Recognition of a HicB family antitoxin by an antibody Fv

A lone tryptophan sits on a strand of the target, a type II toxin-antitoxin system HicB family antitoxin from a Rubrobacteraceae bacterium. The site around it includes acidic side chains and one face of a helix. The binder is an antibody Fv, with its heavy and light chains each numbered sequentially. Every structure described here, like every gain, loss or lack of effect, is estimated by computation rather than measured.

Target sequence: MANYKYRVEIAYSEQDEGYIARVPELGCSAWGESVEEAAREVQDSIEAHLQALRKLGRPIPDPHVVTSA

Starting design: VH: QVQLVQSGAEVKKPGASVKVSCRASGYFLILHPVHWVRQAPGQGLEWMGWSRTVSGRKNYTQKFQGRVTLTTDTSINTAYMELSRLRPDDTAVYYCARLGYFGSDTGELAPWGQGTLVTVSS VL: QSVLTQPPSASGSPGQSVTISCTGTSNNNIGHRRLSWYQHHPGKAPKLMIYEVSKRPSGVPDRFSGSKSGNTASLTVSGLQAEDEADYYCNSGRFGKPSVFGGGTKLTVL

The predicted pose of the binder on its target:
């Protein structure tokens, strides 16, 4: 299980009747019936987007705007 | 354009196995789970299972547990469904479909492959 | 396993409206889950017509609409045309989770 440092924003969506987890630094997201589910689902979305960036040969965004690992 | 193209029709005897391929173009398989759905003659759509390439997670309807194997080959952007110990009532058209990710709302299946007819006869 | 119940058939004349229902069970209430509708012409792949209960994908005519009330979702096809004759399936599920299809409704255009 990867431990990402990207910002994750979770909010309830009335239209989706559930929680949307968004990752602004990657532009990916996931939906869940609870905050916990949305957070869990978005981890797969993060990993998928990172693998897609590598396949395209594109840079992986730095998860910290003021620091870099 | 986003597209799923499946392997051609197959005729099998009872007890054999079949492996249906589903090649994705216009997107990377790693970005979306792949669902498998079948339709037997005169019947409705029956969900079989899904696989999530990025994590290796898979899920199957209990009916197919132990007989279905879902795999992917990311180097050629292709998903596979293998159904073993075939019976005559496994005769059906088998479809693959892409599950949408966030931004197009979860739960929807689009696009679908064109379907693969598998006929199981003695 | 959960069941989504649809009428087995529906019919209407060209230009009329037809509504197809999809009802969940007490153990699998669709009121808290996303729902989609698929059109299936024999010999072709199923086509997504409605997602998130009421949204239309690009390229789907606005005469197709969806709604939900309690544990029942509805697909309405207005201005019926001959090409609308097909099987229609509802499907309910969560992102990355097992899905359930309704039994299907054969729509006949008279």
């Amino acid at each position: 299980m990867a431990n990402y440092k990207y910002r994750v924003e979770i909010a309830y969506s009335e239209q989706d009747e559930g929680y949307i987890a968004r990752v602004p630094e990657l532009g990916c997201s996931a939906w869940g019936e609870s905050v916990e589910e949305a957070a869990r689902e978005v981890q797969d979305s993060i990993e998928a987007h990172l693998q897609a960036l590598r396949k395209l040969g594109r840079p992986i965004p730095d998860p910290h705007v003021v620091t870099s690992a | 354009q986003v597209q799923l193209v499946q392997s051609g029709a197959e005729v099998k005897k009872p007890g054999a196995s079949v492996k249906v391929s589903c090649r994705a173009s216009g997107y990377f398989l790693i970005l979306h789970p792949v669902h498998w759905v079948r339709q037997a003659p005169g019947q409705g759509l029956e969900w079989m299972g899904w696989s999530r390439t990025v994590s290796g997670r898979k899920n199957y309807t209990q009916k197919f547990q132990g007989r279905v194997t879902l795999t992917t080959d990311t180097s050629i952007n292709t998903a596979y469904m293998e159904l073993s110990r075939l019976r005559p009532d496994d005769t059906a058209v088998y479809y693959c479909a892409r599950l949408g990710y966030f931004g197009s709302d979860t739960g929807e299946l689009a696009p679908w492959g064109q379907g693969t007819l598998v006929t199981v006869s003695s | 396993q959960s069941v989504l119940t649809q009428p087995p058939s529906a019919s209407g004349s060209p230009g009329q409206s037809v509504t197809i229902s999809c009802t969940g069970t007490s153990n699998n209430n669709i009121g808290h889950r996303r729902l989609s509708w698929y059109q299936h012409h024999p010999g072709k792949a199923p086509k997504l017509m409605i997602y998130e209960v009421s949204k239309r994908p690009s390229g789907v005519p606005d005469r197709f609409s969806g709604s939900k009330s309690g544990n029942t979702a509805s697909l309405t096809v207005s201005g019926l045309q001959a090409e609308d004759e097909a099987d229609y399936y509802c499907n309910s599920g969560r992102f990355g989770k097992p899905s359930v299809f309704g039994g299907g409704t054969k729509l006949t255009v008279l």

At the start, CDR-H1 lies along the target helix, with heavy F28 against target A52, K55 and L56, heavy I30 against target Q51, and heavy L31 against target A48, H49 and A52. In CDR-H2, heavy R52 and R57 form salt bridges with target E41 and D44, respectively. Heavy F102 meets target S29, and light R34 pairs with target D16.

Where heavy S104->E is made, this binder's predicted affinity climbs. The CDR-H3 serine has no lasting contact with the target, whereas the longer, negatively charged glutamate rests against target R22 and forms a salt bridge with it. The pose also shifts: heavy R52 gains a hydrogen bond to target S45, light R33 pairs with target E17, and heavy T74 loses a backbone hydrogen bond to target K55. The benefit may come from the new charge pair, the new seating or both. This mutant becomes the running best.

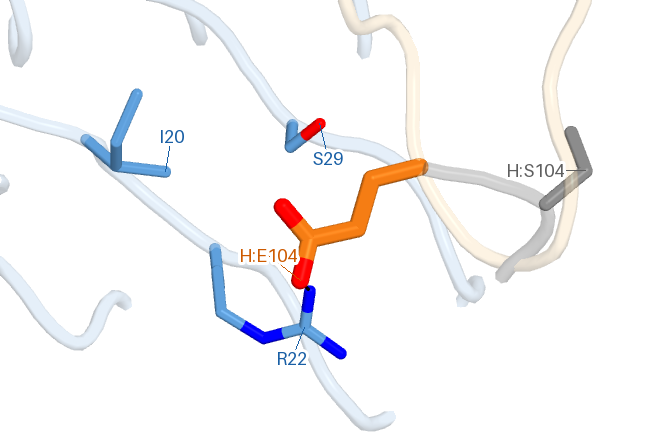
Heavy S104->E near target I20, R22 and S29, with the old binder laid onto the new pose, the old side chain gray, the new one orange and target residues blue. These views use one predicted model apiece and draw its polar contacts as dashes; the discussion ignores those that don't recur across predictions.

After heavy P33->Y, the computed affinity for the target is much higher. Neither residue makes a persistent target contact from this CDR-H1 position, and the salt bridge between heavy E104 and target R22 disappears, so the contacts do not explain the gain. Replacing proline with an aromatic residue may alter how the loop is shaped or supported. The change is carried forward.

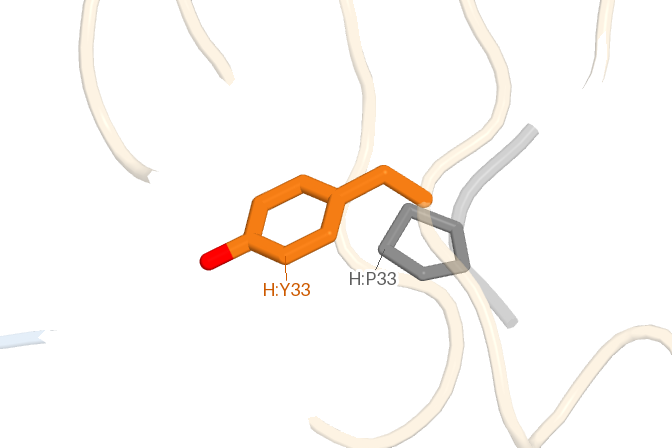
Heavy P33->Y, with no target residue near enough to draw.

Applied to this binder, heavy V54->P is predicted to be detrimental to binding the target. The CDR-H2 valine lies against target D44 and A48, and so does proline. With the partners unchanged, the cost may lie in finer details of fit, since proline has a different shape and restricts the backbone. Valine stays.

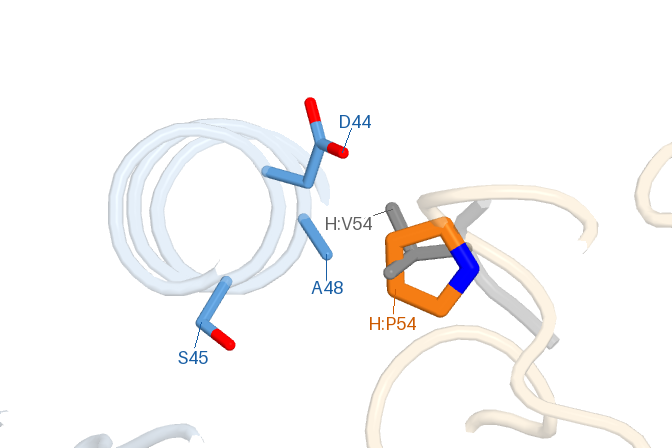
Heavy V54->P beside target D44, S45 and A48.

The prediction for heavy D105->G is that binding is essentially unchanged relative to the running best. The CDR-H3 aspartate forms a salt bridge with target R22, while glycine holds no regular contact. This charge pair apparently contributes little net benefit, perhaps because it barely repays the cost of taking both groups out of water. The change is not adopted.

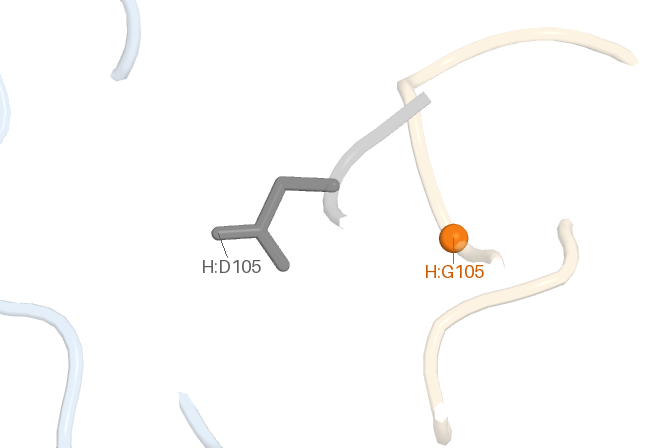
Heavy D105->G, with the old binder laid onto the new pose and no target residue close enough to show.

The heavy R52->Q mutant is expected to bind the target far less avidly than the running best. From CDR-H2, arginine forms a salt bridge with target E41 and hydrogen bonds to that residue's backbone and to target S45. The glutamine mutant cannot be placed reliably, so its contacts are unknown. A shorter, neutral side chain probably cannot sustain this network on the acidic helix, and arginine is retained.

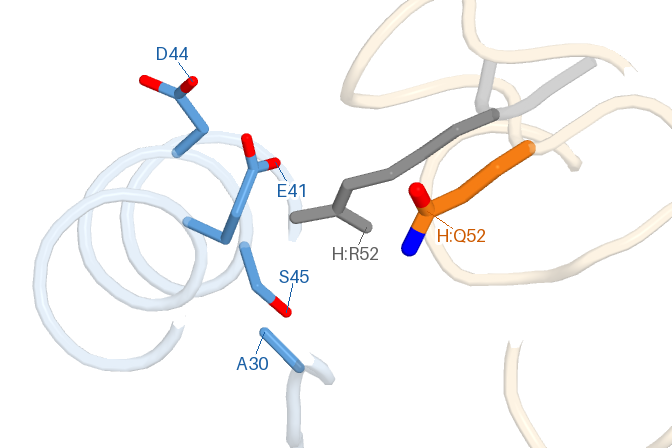
Heavy R52->Q with target A30, E41, D44 and S45.

For heavy F28->W, modelled binding to the target is lower. Phenylalanine covers target A52, K55 and L56 at the end of the helix. Tryptophan still touches target A52 and K55 but loses L56, suggesting that its larger ring cannot settle against the leucine in the same way. The running best keeps phenylalanine.

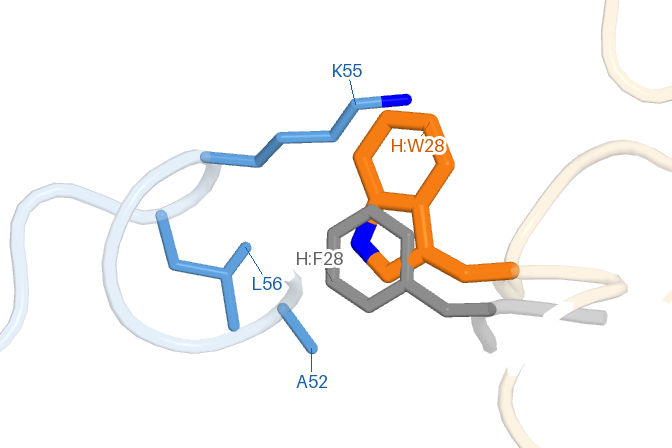
Heavy F28->W beside target A52, K55 and L56.

Where heavy I30->V is made, the binder's computed affinity drops. In the running best this CDR-H1 isoleucine rests on target A48. Valine does too, but neighboring heavy L31 loses its contact with target A52. Trimming a single carbon may therefore loosen the way the loop sits on the helix. The change is set aside.

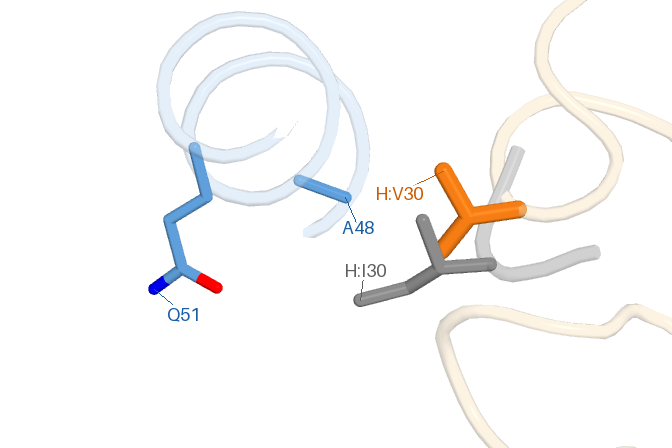
Heavy I30->V near target A48 and Q51.

After heavy V54->M, the predicted affinity for the target is lower. Methionine keeps valine's contacts with target D44 and A48 and extends to target E47 and Q51, while light F95 loses a backbone hydrogen bond to target W31. Touching more of the helix brings no advantage here. Taken with the proline mutant, this suggests that valine's compact, branched shape suits the position, and it remains.

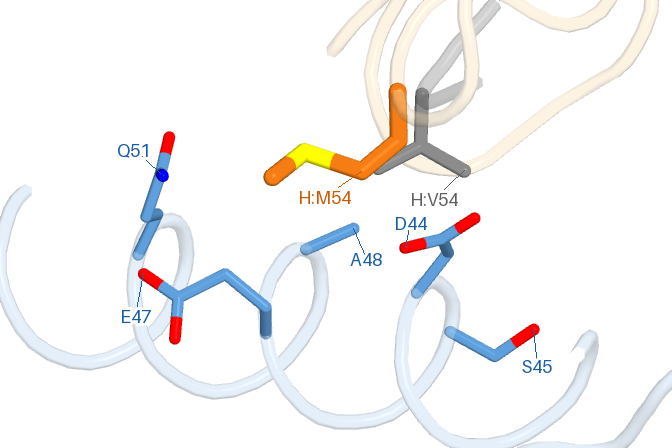
Heavy V54->M among target D44, S45, E47, A48 and Q51.

Applied to the running best, heavy F28->L is predicted to impair binding. Leucine preserves the packing against target A52 and K55 but, like tryptophan, misses target L56. Hydrophobic character alone seems insufficient, and the reach and flat face of the phenyl ring may be what completes the fit. Leucine is not taken up.

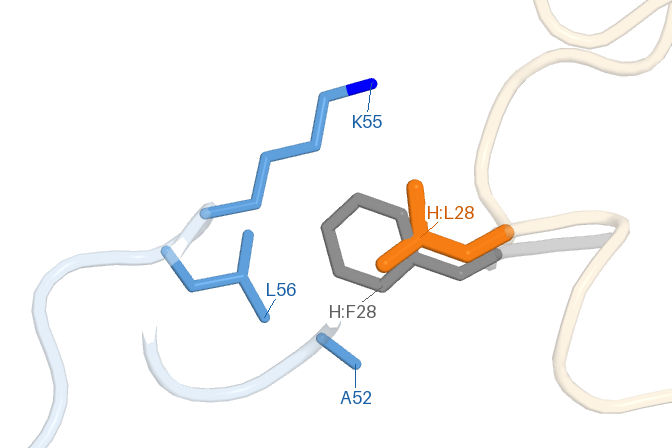
Heavy F28->L with target A52, K55 and L56.

The prediction for light K97->Y is that binding is weakened relative to the running best. The CDR-L3 lysine lies against target W31. Tyrosine keeps that contact and adds packing and a hydrogen bond with target E33, while light R33 and R34 gain packing against target E17 and D16, respectively. However, light F95 loses its backbone hydrogen bonds to target D16 and W31. Disturbing the loop, or removing a positive charge near an acidic surface, may outweigh the additions. Lysine stays.

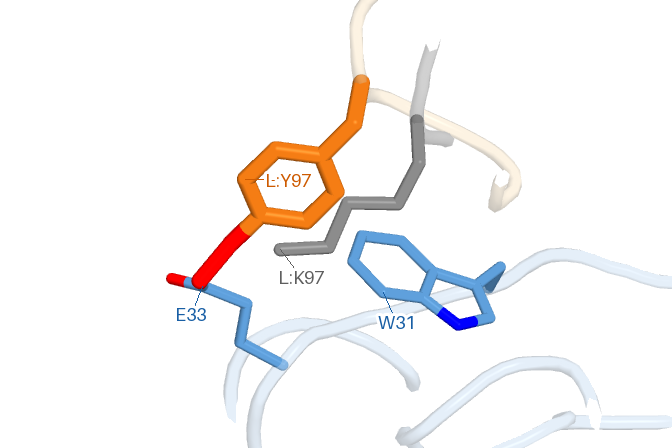
Light K97->Y beside target W31 and E33.

The heavy Y101->R mutant is expected to bind the target about as well as the running best does. Neither side chain engages the target consistently from this CDR-H3 position, which may be why exchanging an aromatic ring for a positive charge matters so little. The running best is unchanged.

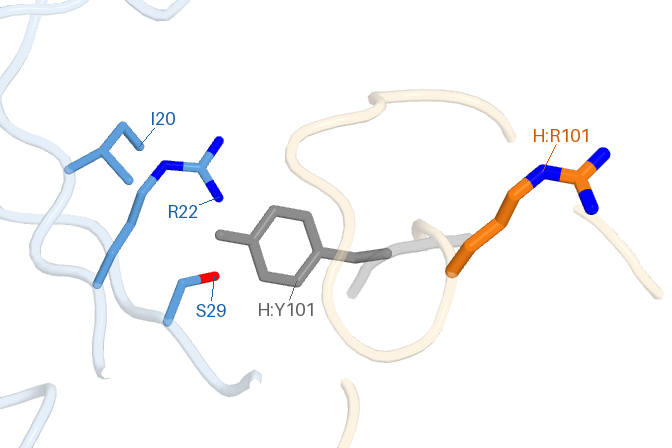
Heavy Y101->R near target I20, R22 and S29.

For heavy F28->N, predicted binding to the target is much lower. Asparagine touches only target A52, giving up phenylalanine's packing against target K55 and L56. A short, polar amide is probably a poor cover for a surface made of alanine, leucine and the hydrocarbon stem of lysine. The mutant is dropped.

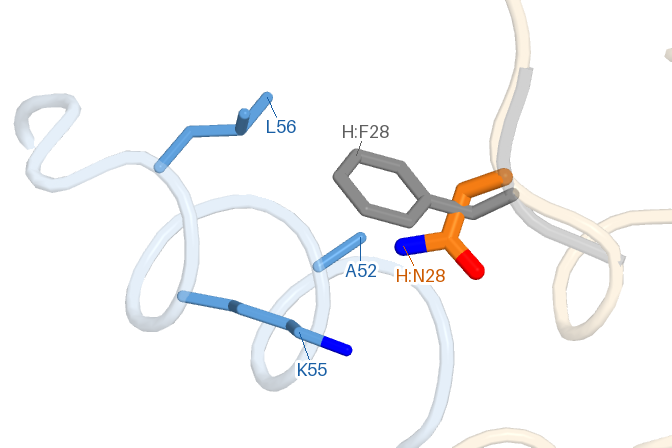
Heavy F28->N alongside target A52, K55 and L56.

Where heavy L31->F is made, this binder's modelled affinity falls sharply. Leucine and phenylalanine both lie against target A48, H49 and A52, so the identity of the partners does not account for the loss. The space between CDR-H1 and the helix may accept a branched aliphatic side chain but be crowded by a larger, rigid ring. Leucine is kept.

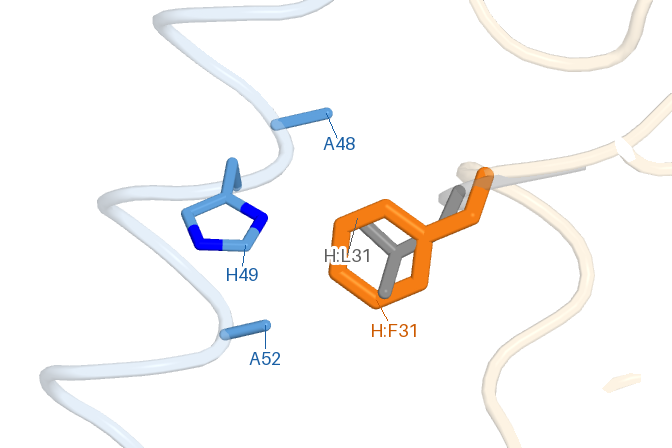
Heavy L31->F with target A48, H49 and A52.

After heavy F28->R, the expected affinity for the target is far lower. Arginine keeps the contact with target A52, loses the packing against target K55 and L56, and brings its positive charge close to that lysine. Repulsion may add to the penalty, although the large loss with neutral asparagine suggests that the missing packing could be enough. Phenylalanine again remains.

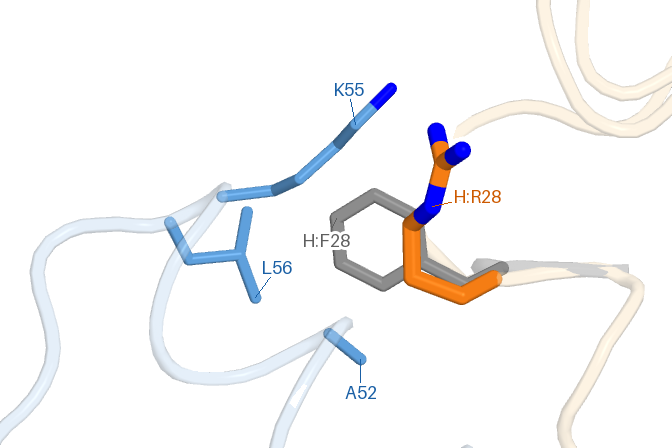
Heavy F28->R near target A52, K55 and L56.

Applied to this binder, heavy G107->Y is predicted to be beneficial for binding the target. Neither glycine nor tyrosine has a stable target contact at this CDR-H3 position. Nearby, heavy E104 gains packing against target C28, while light F95 loses its backbone hydrogen bond to target W31. The effect appears indirect, perhaps because tyrosine steadies a loop that glycine leaves flexible. This mutant becomes the running best, carrying heavy E104 and Y33 with it.

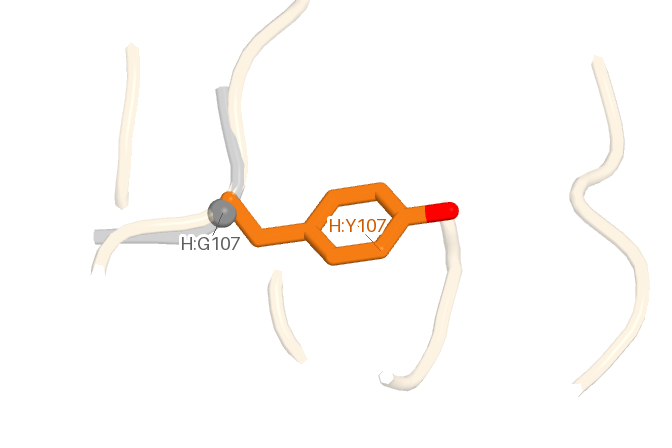
Heavy G107->Y, with no target residue within drawing distance.

The prediction for heavy G100->Q is that binding is greatly weakened relative to the running best. This CDR-H3 position has no sustained target contact before or after, yet the interface rearranges. Hydrogen bonds appear from heavy Y33 to the backbone of target W31, from heavy S55 to target E41 and from heavy Y101 to target R22. Meanwhile heavy E104 loses its packing against target C28 and its hydrogen bond to the backbone of target S29, and light R33 loses its salt bridge with target E17. The loop may need glycine's small size or backbone freedom here, and glycine stays.

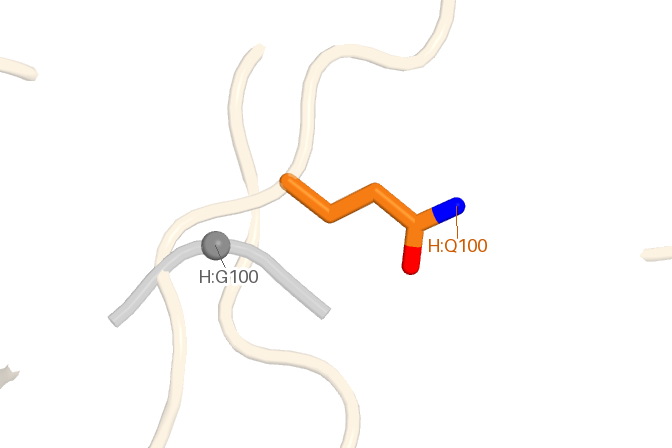
Heavy G100->Q, with no target residue close enough to appear.

The light K97->R mutant is expected to bind the target much as the running best does. Lysine now lies against target W31 and forms a salt bridge with target E33. Arginine keeps the tryptophan contact but trades the bridge for a hydrogen bond to the backbone of target E17, and heavy D105 gains packing against target R22. Set beside the tyrosine mutant, this suggests that either long, positive side chain serves. Lysine is retained.

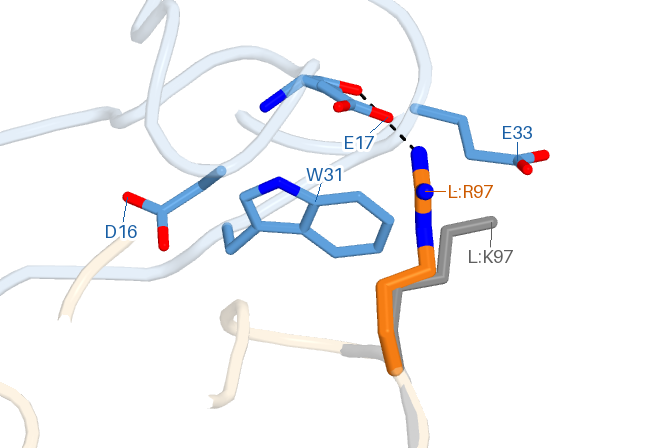
Light K97->R among target D16, E17, W31 and E33.

The best design overall is heavy S104->E + P33->Y + G107->Y. It is predicted to bind far better than the starting design, with moderate confidence in the modelled interface.

Final design: VH: QVQLVQSGAEVKKPGASVKVSCRASGYFLILHYVHWVRQAPGQGLEWMGWSRTVSGRKNYTQKFQGRVTLTTDTSINTAYMELSRLRPDDTAVYYCARLGYFGEDTYELAPWGQGTLVTVSS VL: QSVLTQPPSASGSPGQSVTISCTGTSNNNIGHRRLSWYQHHPGKAPKLMIYEVSKRPSGVPDRFSGSKSGNTASLTVSGLQAEDEADYYCNSGRFGKPSVFGGGTKLTVL

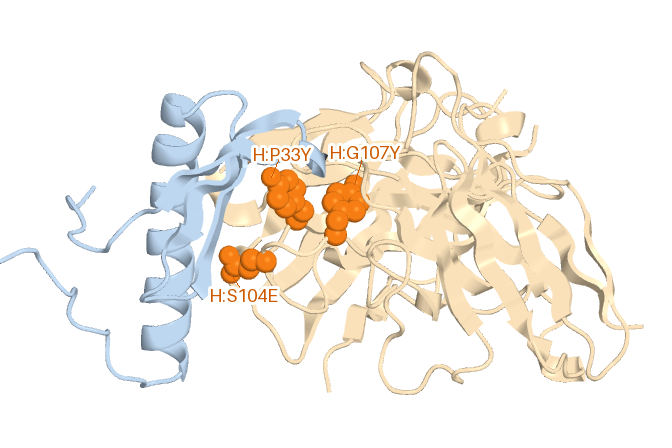
The whole final complex, with the target pale blue, the binder pale orange and side chains that differ from the start as orange spheres.

On the target helix, the predictions favor closely fitted hydrophobic residues: phenylalanine at heavy 28 to reach target L56, isoleucine at heavy 30, leucine at heavy 31 and valine at heavy 54. They also favor arginine at heavy 52, facing target E41 and S45. Positive charge recurs elsewhere in the model, where heavy R57 meets target E37 and E41, and light R33, R34 and R94 meet the acidic patch of target D16 and E17, though no mutant tests these arginines. Beside target W31, light 97 accepts lysine or arginine.

Within the loops, the predictions favor glutamate at heavy 104, which ends up touching target C28 and hydrogen bonding to target H49 and the S29 backbone. They also favor tyrosines at heavy 33 and 107 and glycine at heavy 100, apparently for indirect reasons, while heavy 101 and 105 tolerate the changes tried. They argue most strongly against a polar or positive residue at heavy 28, a bulky ring at heavy 31, loss of arginine at heavy 52 and added bulk at heavy 100.